The target is an ACT domain-containing protein from Bacteroidota.

Target sequence: MSSEGNRIVSAKWTTHKILSFLTRIRIMGIDKIGMFNEISNLISKELSINMRTINIEVHDGIFEGILDLYVHNTKDLNNLIMNLIKIKGIDSVRRIETIEG

Starting antibody Fv, numbered sequentially along each chain: VH: QVQLQQSGAELVRPGTSVKVSCKASGYTFTQGGIEWIKQRPGQGLEWIGVILPSEDLTNYNEKFRVKATLTADKSSSTAYMQLSSLTSDDSAVYFCARKNFDYWGQGTLVTVSA VL: DIVMTQAAPSVPVTPGESVSISCRSSKSLVSSSGVIRVFWFLQRPGQSPQVLIYRVSNRASGVPDRFSGSGSGTAFTLRISRVEAEDVGVYYCMQDLQFPGTFGSGTRLEIK

Predicted structure:
Amino acid sequence: MSSEGNRIVSAKWTTHKILSFLTRIRIMGIDKIGMFNEISNLISKELSINMRTINIEVHDGIFEGILDLYVHNTKDLNNLIMNLIKIKGIDSVRRIETIEG
Amino acid sequence: QVQLQQSGAELVRPGTSVKVSCKASGYTFTQGGIEWIKQRPGQGLEWIGVILPSEDLTNYNEKFRVKATLTADKSSSTAYMQLSSLTSDDSAVYFCARKNFDYWGQGTLVTVSA
Amino acid sequence: DIVMTQAAPSVPVTPGESVSISCRSSKSLVSSSGVIRVFWFLQRPGQSPQVLIYRVSNRASGVPDRFSGSGSGTAFTLRISRVEAEDVGVYYCMQDLQFPGTFGSGTRLEIK
Repeated sequence: MSSEGNRIVSAKWTTHKILSFLTRIRIMGIDKIGMFNEISNLISKELSINMRTINIEVHDGIFEGILDLYVHNTKDLNNLIMNLIKIKGIDSVRRIETIEG
Repeated sequence: QVQLQQSGAELVRPGTSVKVSCKASGYTFTQGGIEWIKQRPGQGLEWIGVILPSEDLTNYNEKFRVKATLTADKSSSTAYMQLSSLTSDDSAVYFCARKNFDYWGQGTLVTVSA
Repeated sequence: DIVMTQAAPSVPVTPGESVSISCRSSKSLVSSSGVIRVFWFLQRPGQSPQVLIYRVSNRASGVPDRFSGSGSGTAFTLRISRVEAEDVGVYYCMQDLQFPGTFGSGTRLEIK
């Protein structure tokens, strides 16, 4: 997966397989003991996805996570979403617009 | 209380299509997903696929990828499964279930008869 | 696909006694995160399946504590202590670790 025209593709020296995209997801659910560990272990250990930033908030027992992740393609992102939603307590996982700082 | 109400039994001819509905109530429909499961008479359960209404994202058992199409209508809190090119092997009870299988619809009997 | 095998198609039990129902997977279900996504369901005659156990050993809401699950790797067990008449039905194991999710063939619990 590579991008042309609007991105500098570093793969001129290497294979296009090193390309990754920064994407942002929002995870919502009911907070419970161990929720962050389950999410973190799934992303990092099970799926080997590199996390750039992690913002976690809990309000009135509601868990909200905003995670910036490096993924290689839409298939990997969809697979991550499908696995995250399986975690008991998680109600939604949505792709949201990436905001440049 | 969470409920999944499925559409009624269908008697259809081979080669046609049928669309089964699953109306959710008692929770926010865009939270989580809807699973679809097939049970042939006297046989076990087969997972068909899942739809996440918030992302309109689907994942299918490859066995059913051509046979089944999953959709959702967020405004009516209803998930749908369309079965195409029906044969007698498609005669079964079809269930919808909420993610993690904690609540199930009552099942929809589909009978494919010449 | 991961095959879930329930070797016993039926298990007779005397009311008040305990029974174990076995399920075996065709490959290890231990994820690198340590989570094992194995479910047990009961389908009573004429009803939809209902979840009894999730993640191997956690009882679903409203399920009596006489139902318990155990296992790891490829071997999983549902134990029912003090079997009651309403426990009659078909018990299915299921894995949801690897797509597609797959069910065992079912074990019918017969009381007499």

All structures here are computer models, and the effects on binding are predicted from them rather than measured.

The first variant pairs VH Asn100Phe with VL Ser31Val, and predicted binding is greatly reduced. Asn100, in CDR-H3, hydrogen-bonds to the backbone of target Lys86, which a phenyl ring cannot do, while Ser31 only grazes target Glu46. The variant has no reliable placement, so its contacts cannot be read.

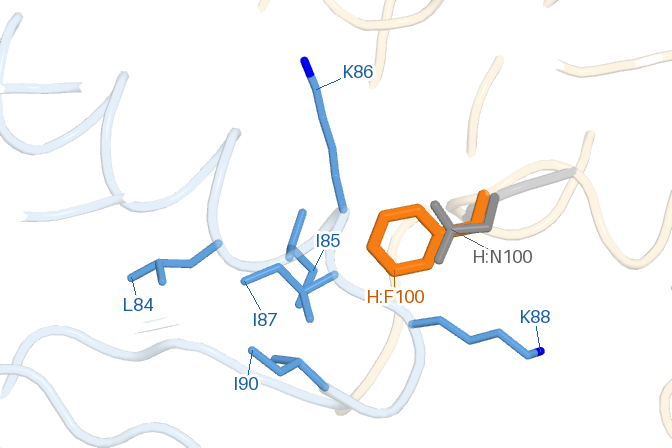
VH Asn100Phe overlaid on the baseline pose near target Lys86 and Lys88, with the old side chain gray, the new one orange and target residues blue. Dashes in these pictures mark polar contacts in a single prediction; only those that persist from model to model count as bonds in the text.

With VL Ser32Ala and VL Tyr54Leu, predicted binding is essentially unchanged. In CDR-L1, Ala32 gives up serine's hydrogen bonds to target Lys45 and Glu46 and simply rests against Lys45. Framework Leu54 loses tyrosine's contact with target Lys88, which VL Arg55 now touches instead. Neither original side chain looks indispensable, and the baseline stays.

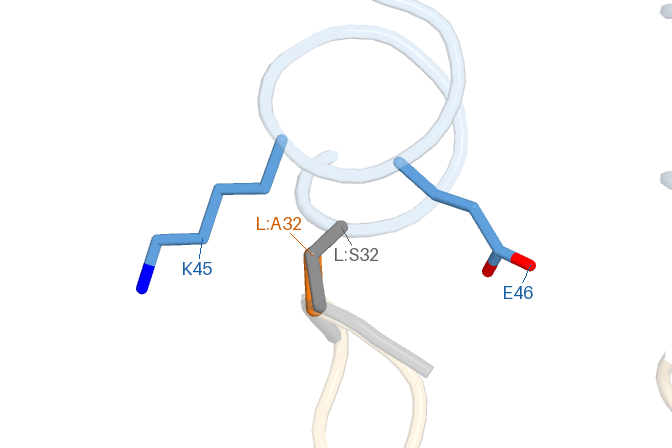
VL Ser32Ala beside target Lys45 and Glu46.

VH Gln31Arg with VH Lys99Phe is predicted to impair binding severely, leaving no dependable pose. Gln31 lies against target Asp91. Lys99, in CDR-H3, packs against target Ile85 and hydrogen-bonds to the backbone of Ile85 and Ile90, where a helix runs into a loop. Exposed carbonyls suit an ammonium group, and phenylalanine offers them no donor.

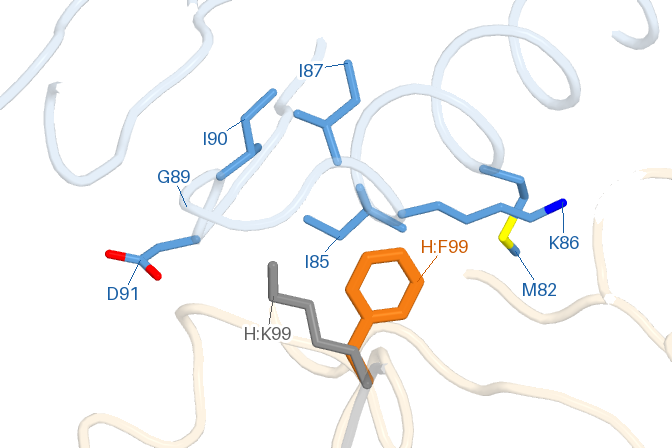
VH Lys99Phe overlaid on the baseline pose near target Ile85 and Ile90.

Combining VH Lys99Gly and VL Tyr54Arg also reduces predicted binding sharply, and the complex cannot be modelled with confidence. Glycine removes both lysine's packing and its donor group, while arginine puts a positive charge where tyrosine meets target Lys88. Either could contribute.

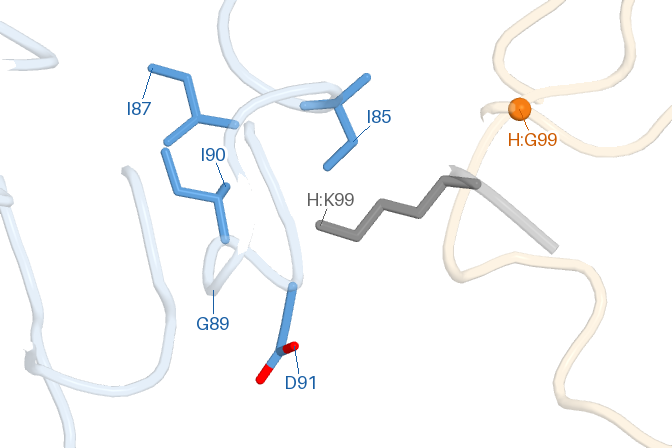
VH Lys99Gly near target Ile85, Ile87 and Ile90.

For VH Lys99Glu with VL Phe99Tyr, predicted binding is much reduced. No trustworthy pose emerges, but glutamate would present a negative charge to the carbonyls that lysine satisfies. The CDR-L3 swap adds a hydroxyl to a ring that lies against target Met82 and Lys86, and its separate effect is unknown.

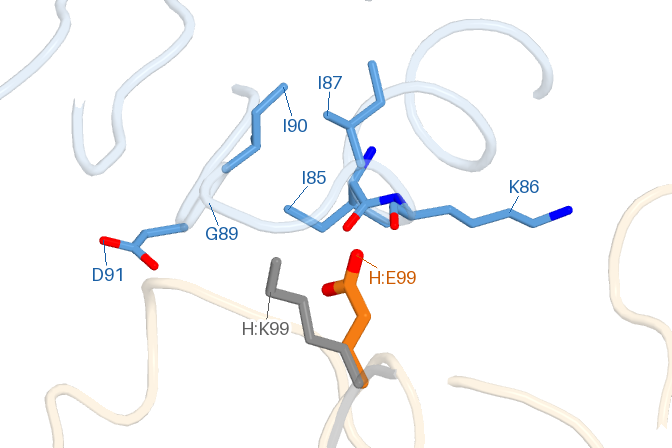
VH Lys99Glu overlaid on the baseline pose near target Ile85, Ile87 and Ile90.

VL Asp96Glu and VL Phe99Ile together are predicted to impair binding heavily. Asp96 forms a salt bridge and a backbone hydrogen bond with target Lys86, and Phe99 packs against that same lysine. The docking becomes uncertain, suggesting that shape matters here even when charge and hydrophobicity are conserved.

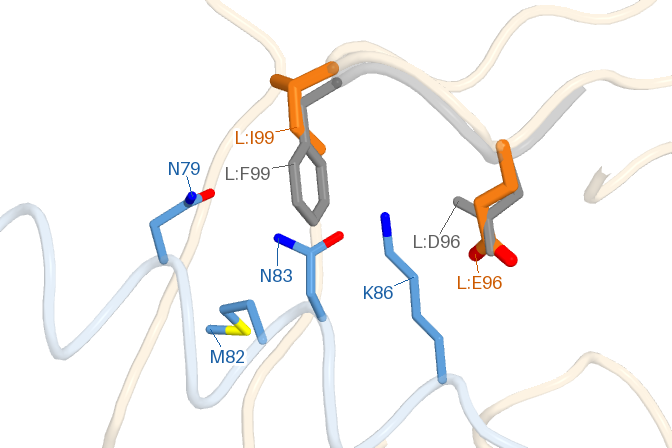
VL Asp96Glu and Phe99Ile overlaid on the baseline pose near target Met82 and Lys86.

VH Asn100Asp with VL Gly101Phe greatly improves predicted binding. Asp100 trades the hydrogen bond to the target Lys86 backbone for a salt bridge with target Lys88. Phe101 packs against Lys86, where glycine made no lasting contact, and VH Lys99 gains a bond to the target Ile87 backbone. Charge pairing and extra packing plausibly both help. Both swaps enter the baseline.

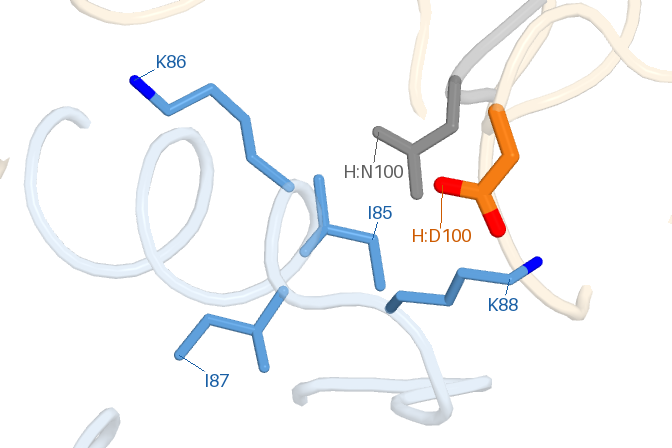
VH Asn100Asp beside target Lys86 and Lys88.

Against this new baseline, VH Gly32Ala plus VL Ser32Ile is predicted to impair binding badly, with no convincing placement. Gly32, in CDR-H1, makes a backbone-to-backbone hydrogen bond with target Asp91, and such a close approach may leave no room for a methyl. Isoleucine could likewise crowd the spot where serine nestles among target Asn41, Lys45 and Glu46.

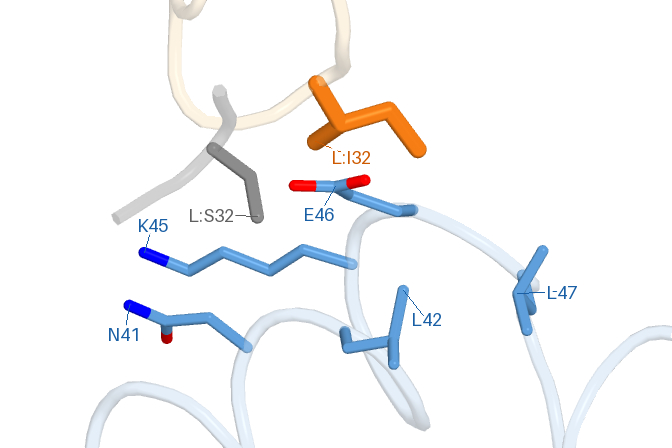
VL Ser32Ile among target Asn41, Lys45 and Glu46.

Predicted binding falls steeply with VH Gly32Glu and VL Arg37Lys. Glutamate would add bulk and a like charge next to target Asp91, while lysine shortens the CDR-L1 side chain that hydrogen-bonds to the target Lys86 backbone. The pose is too uncertain to separate these possibilities.

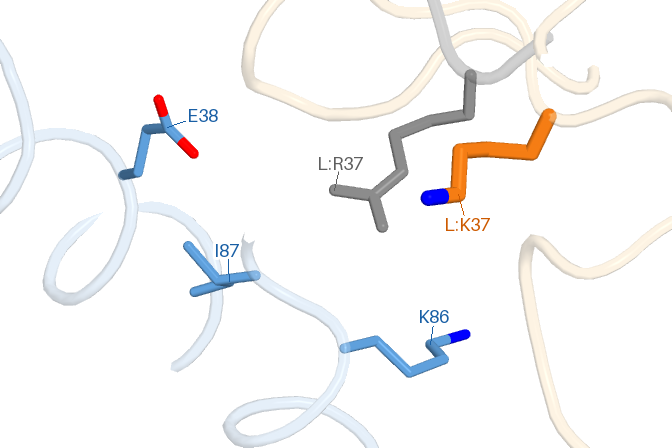
VL Arg37Lys near target Glu38, Lys86 and Ile87.

VL Ser32Ala returns alongside VL Leu97Arg, and predicted binding is improved. Ala32 keeps the packing against target Lys45 and Glu46 and the backbone bond to Glu46, but sheds serine's other hydrogen bonds. Arg97, in CDR-L3, preserves its backbone bond to target Lys86 and adds a salt bridge with Glu46. That bridge is the likelier source of the gain, though it is not tested alone. Both swaps carry forward.

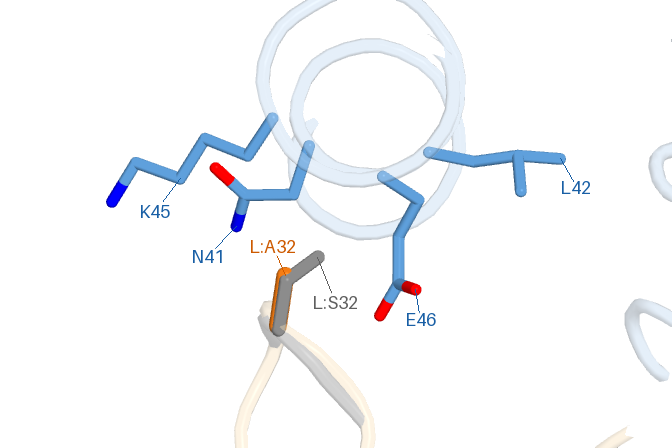
VL Ser32Ala beside target Asn41, Lys45 and Glu46.

VL Ser31Thr with VL Asp96Asn is predicted to improve binding and becomes the baseline. Thr31 still only brushes target Glu46. Asp96 has by now lost its salt bridge, and asparagine retains the backbone bond to target Lys86. Nearby, VL Ser33 gains a hydrogen bond to target Asn41 and VL Arg37 packs against Lys86 again, but the swapped residues' own contacts do not explain the gain.

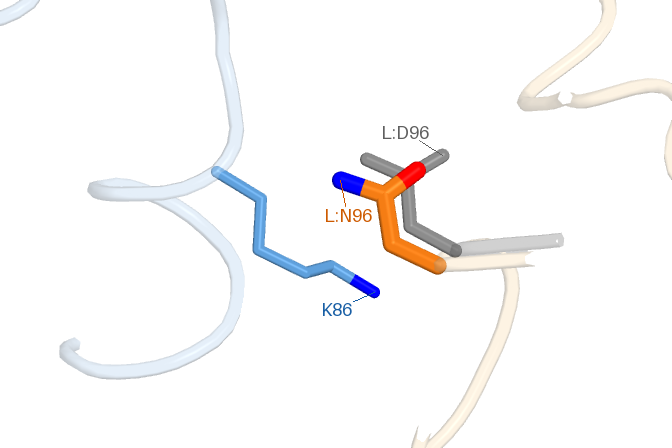
VL Asp96Asn beside target Lys86.

Pairing VH Thr58Val with VH Lys99Gly reduces predicted binding. Position 58, in CDR-H2, hardly reaches target Met82 either way. Gly99 loses the packing on target Ile85 and the bonds to the Ile85 and Ile87 backbone, and the salt bridge from VL Arg55 to target Glu38 also goes. The missing lysine is the probable cause.

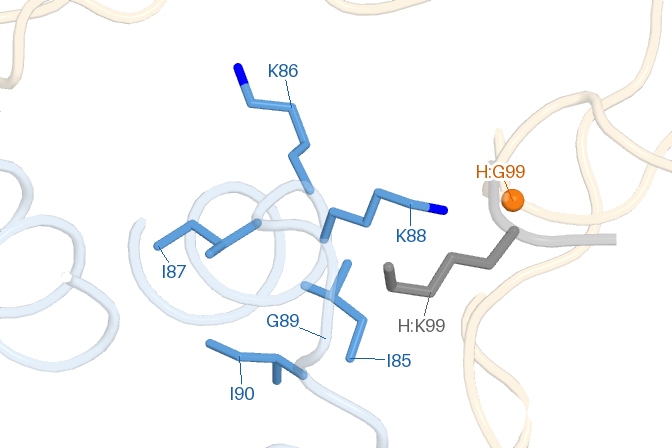
VH Lys99Gly near target Ile85, Lys86 and Ile87.

With VL Ser33Gln and VL Asn96Leu, predicted binding is strongly reduced and the Fv finds no settled position. Ser33 sits against target Glu38 and hydrogen-bonds to Asn41, a fit that may not accommodate glutamine. Leucine could keep the backbone bond at 96, but brings a greasy side chain close to the charge of target Lys86.

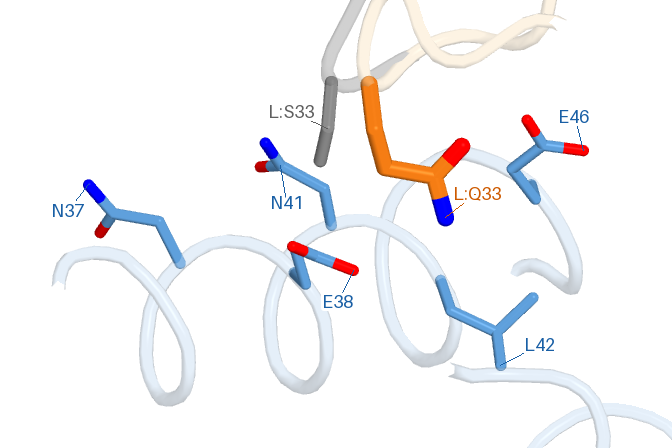
VL Ser33Gln near target Glu38 and Asn41.

VH Gly32Lys with VH Leu57Tyr is predicted to impair binding drastically, again without a credible pose. Even a charge complementary to target Asp91 fares poorly at 32, consistent with a need for glycine. Tyrosine may also be too large where Leu57, in CDR-H2, meets target Asn78 and Ile81.

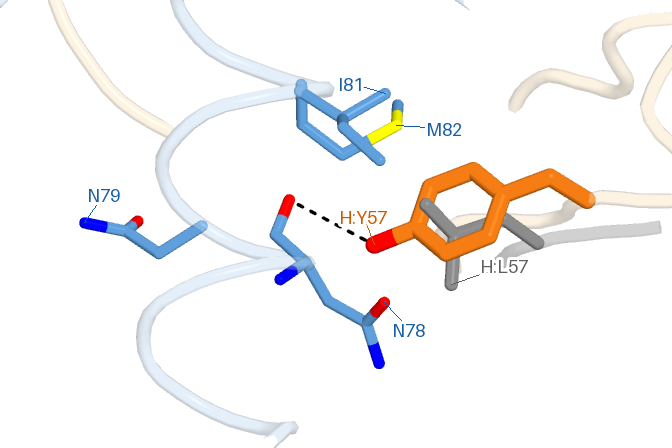
VH Leu57Tyr near target Asn78, Ile81 and Met82.

VH Leu57Met and VH Lys99Gln reduce predicted binding by a large margin. Met57 keeps leucine's contacts and adds target Met82. Gln99 still packs and hydrogen-bonds at target Ile85 but loses Ile87, and VH Leu52 slips off Ile85. A neutral amide seems a poor substitute for lysine, although these modest contact changes hardly account for so large a drop.

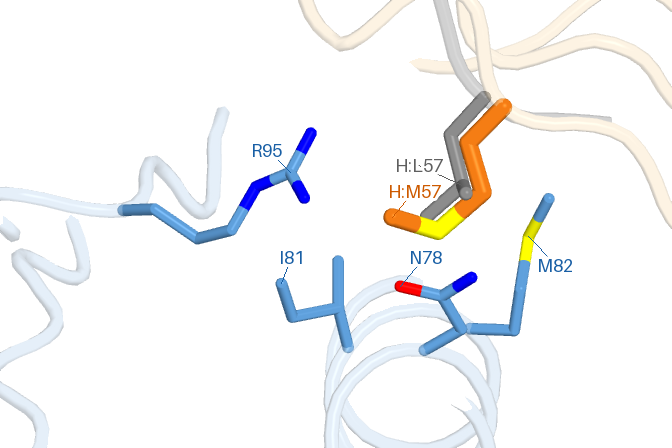
VH Leu57Met beside target Asn78, Ile81 and Met82.

VH Leu52Tyr with VL Tyr54Ser leaves predicted binding about where it was. Tyr52, in CDR-H2, extends leucine's packing on target Met82 and Ile85 to Ile81 and Val93, and hydrogen-bonds to the Val93 backbone. VH Glu55 gains a salt bridge with target Arg94. Meanwhile, Ser54 loses target Lys88 and VL Arg55 loses its bridge to target Glu38. Gains and losses may cancel, and neither swap is kept.

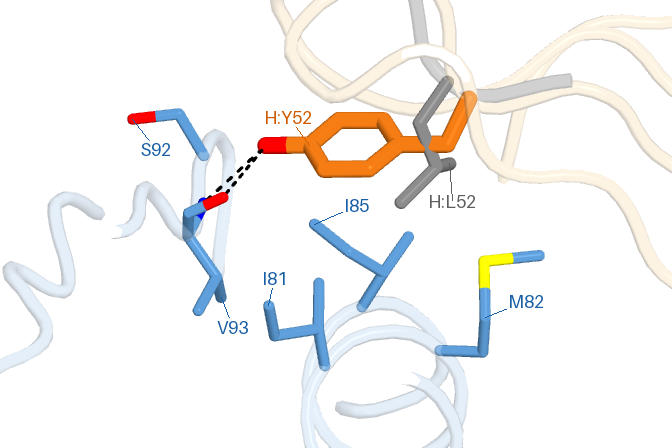
VH Leu52Tyr among target Ile81, Met82, Ile85 and Val93.

For VH Gly33Thr with VL Arg37Glu, predicted binding is improved. Thr33 gives CDR-H1 new packing on target Ile85. Glu37 surrenders arginine's contacts with target Lys86, but also removes a positive charge beside that lysine, and VH Lys99 picks up a bond to the Lys86 backbone. Better packing and relieved repulsion may outweigh the new like-charge approach to target Glu38. Both swaps are retained.

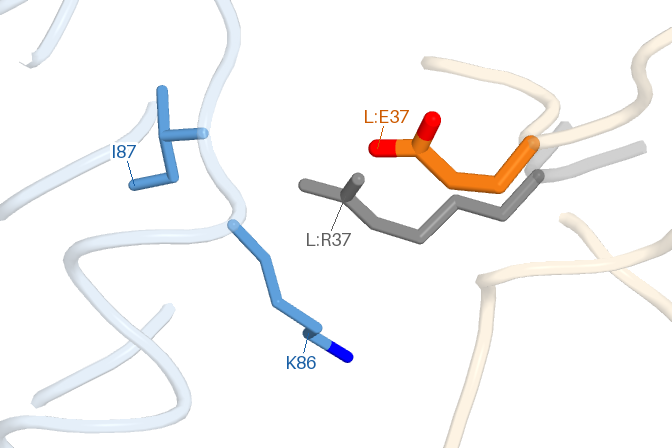
VL Arg37Glu near target Lys86 and Ile87.

This variant is the best overall, with a confidently modelled interface and predicted binding far better than at the start. It carries VH Gly33Thr and Asn100Asp, and VL Ser31Thr, Ser32Ala, Arg37Glu, Asp96Asn, Leu97Arg and Gly101Phe.

Final sequence: VH: QVQLQQSGAELVRPGTSVKVSCKASGYTFTQGTIEWIKQRPGQGLEWIGVILPSEDLTNYNEKFRVKATLTADKSSSTAYMQLSSLTSDDSAVYFCARKDFDYWGQGTLVTVSA VL: DIVMTQAAPSVPVTPGESVSISCRSSKSLVTASGVIEVFWFLQRPGQSPQVLIYRVSNRASGVPDRFSGSGSGTAFTLRISRVEAEDVGVYYCMQNRQFPFTFGSGTRLEIK

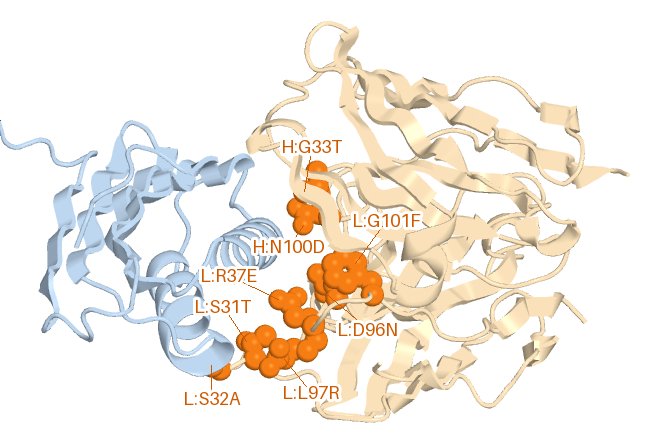
The whole final complex, with the target pale blue, the Fv pale orange and side chains that differ from the start as orange spheres.

The predictions favor a binder that grips the target's helix end and loop from Ile85 to Lys88. That means lysine at VH 99 for the backbone carbonyls, aspartate at VH 100 for Lys88, and phenylalanines at VL 99 and 101 against Lys86, with backbone bonds from VL 96 and 97. Target Ile81, Met82 and Ile85 suit the nonpolar surfaces of VH Thr33, Val50, Leu52 and Leu57. Target Glu46 and Glu38 pair with arginines at VL 97 and 55.

Small residues are preferred where the chains come close: glycine at VH 32, alanine or serine at VL 32 and serine at VL 33. VL 54 appears more forgiving. Since swaps always come in pairs, individual assignments remain inferences, but the models argue against replacing VH Lys99, enlarging those small residues, or putting large hydrophobic side chains at VH 100 or VL 96.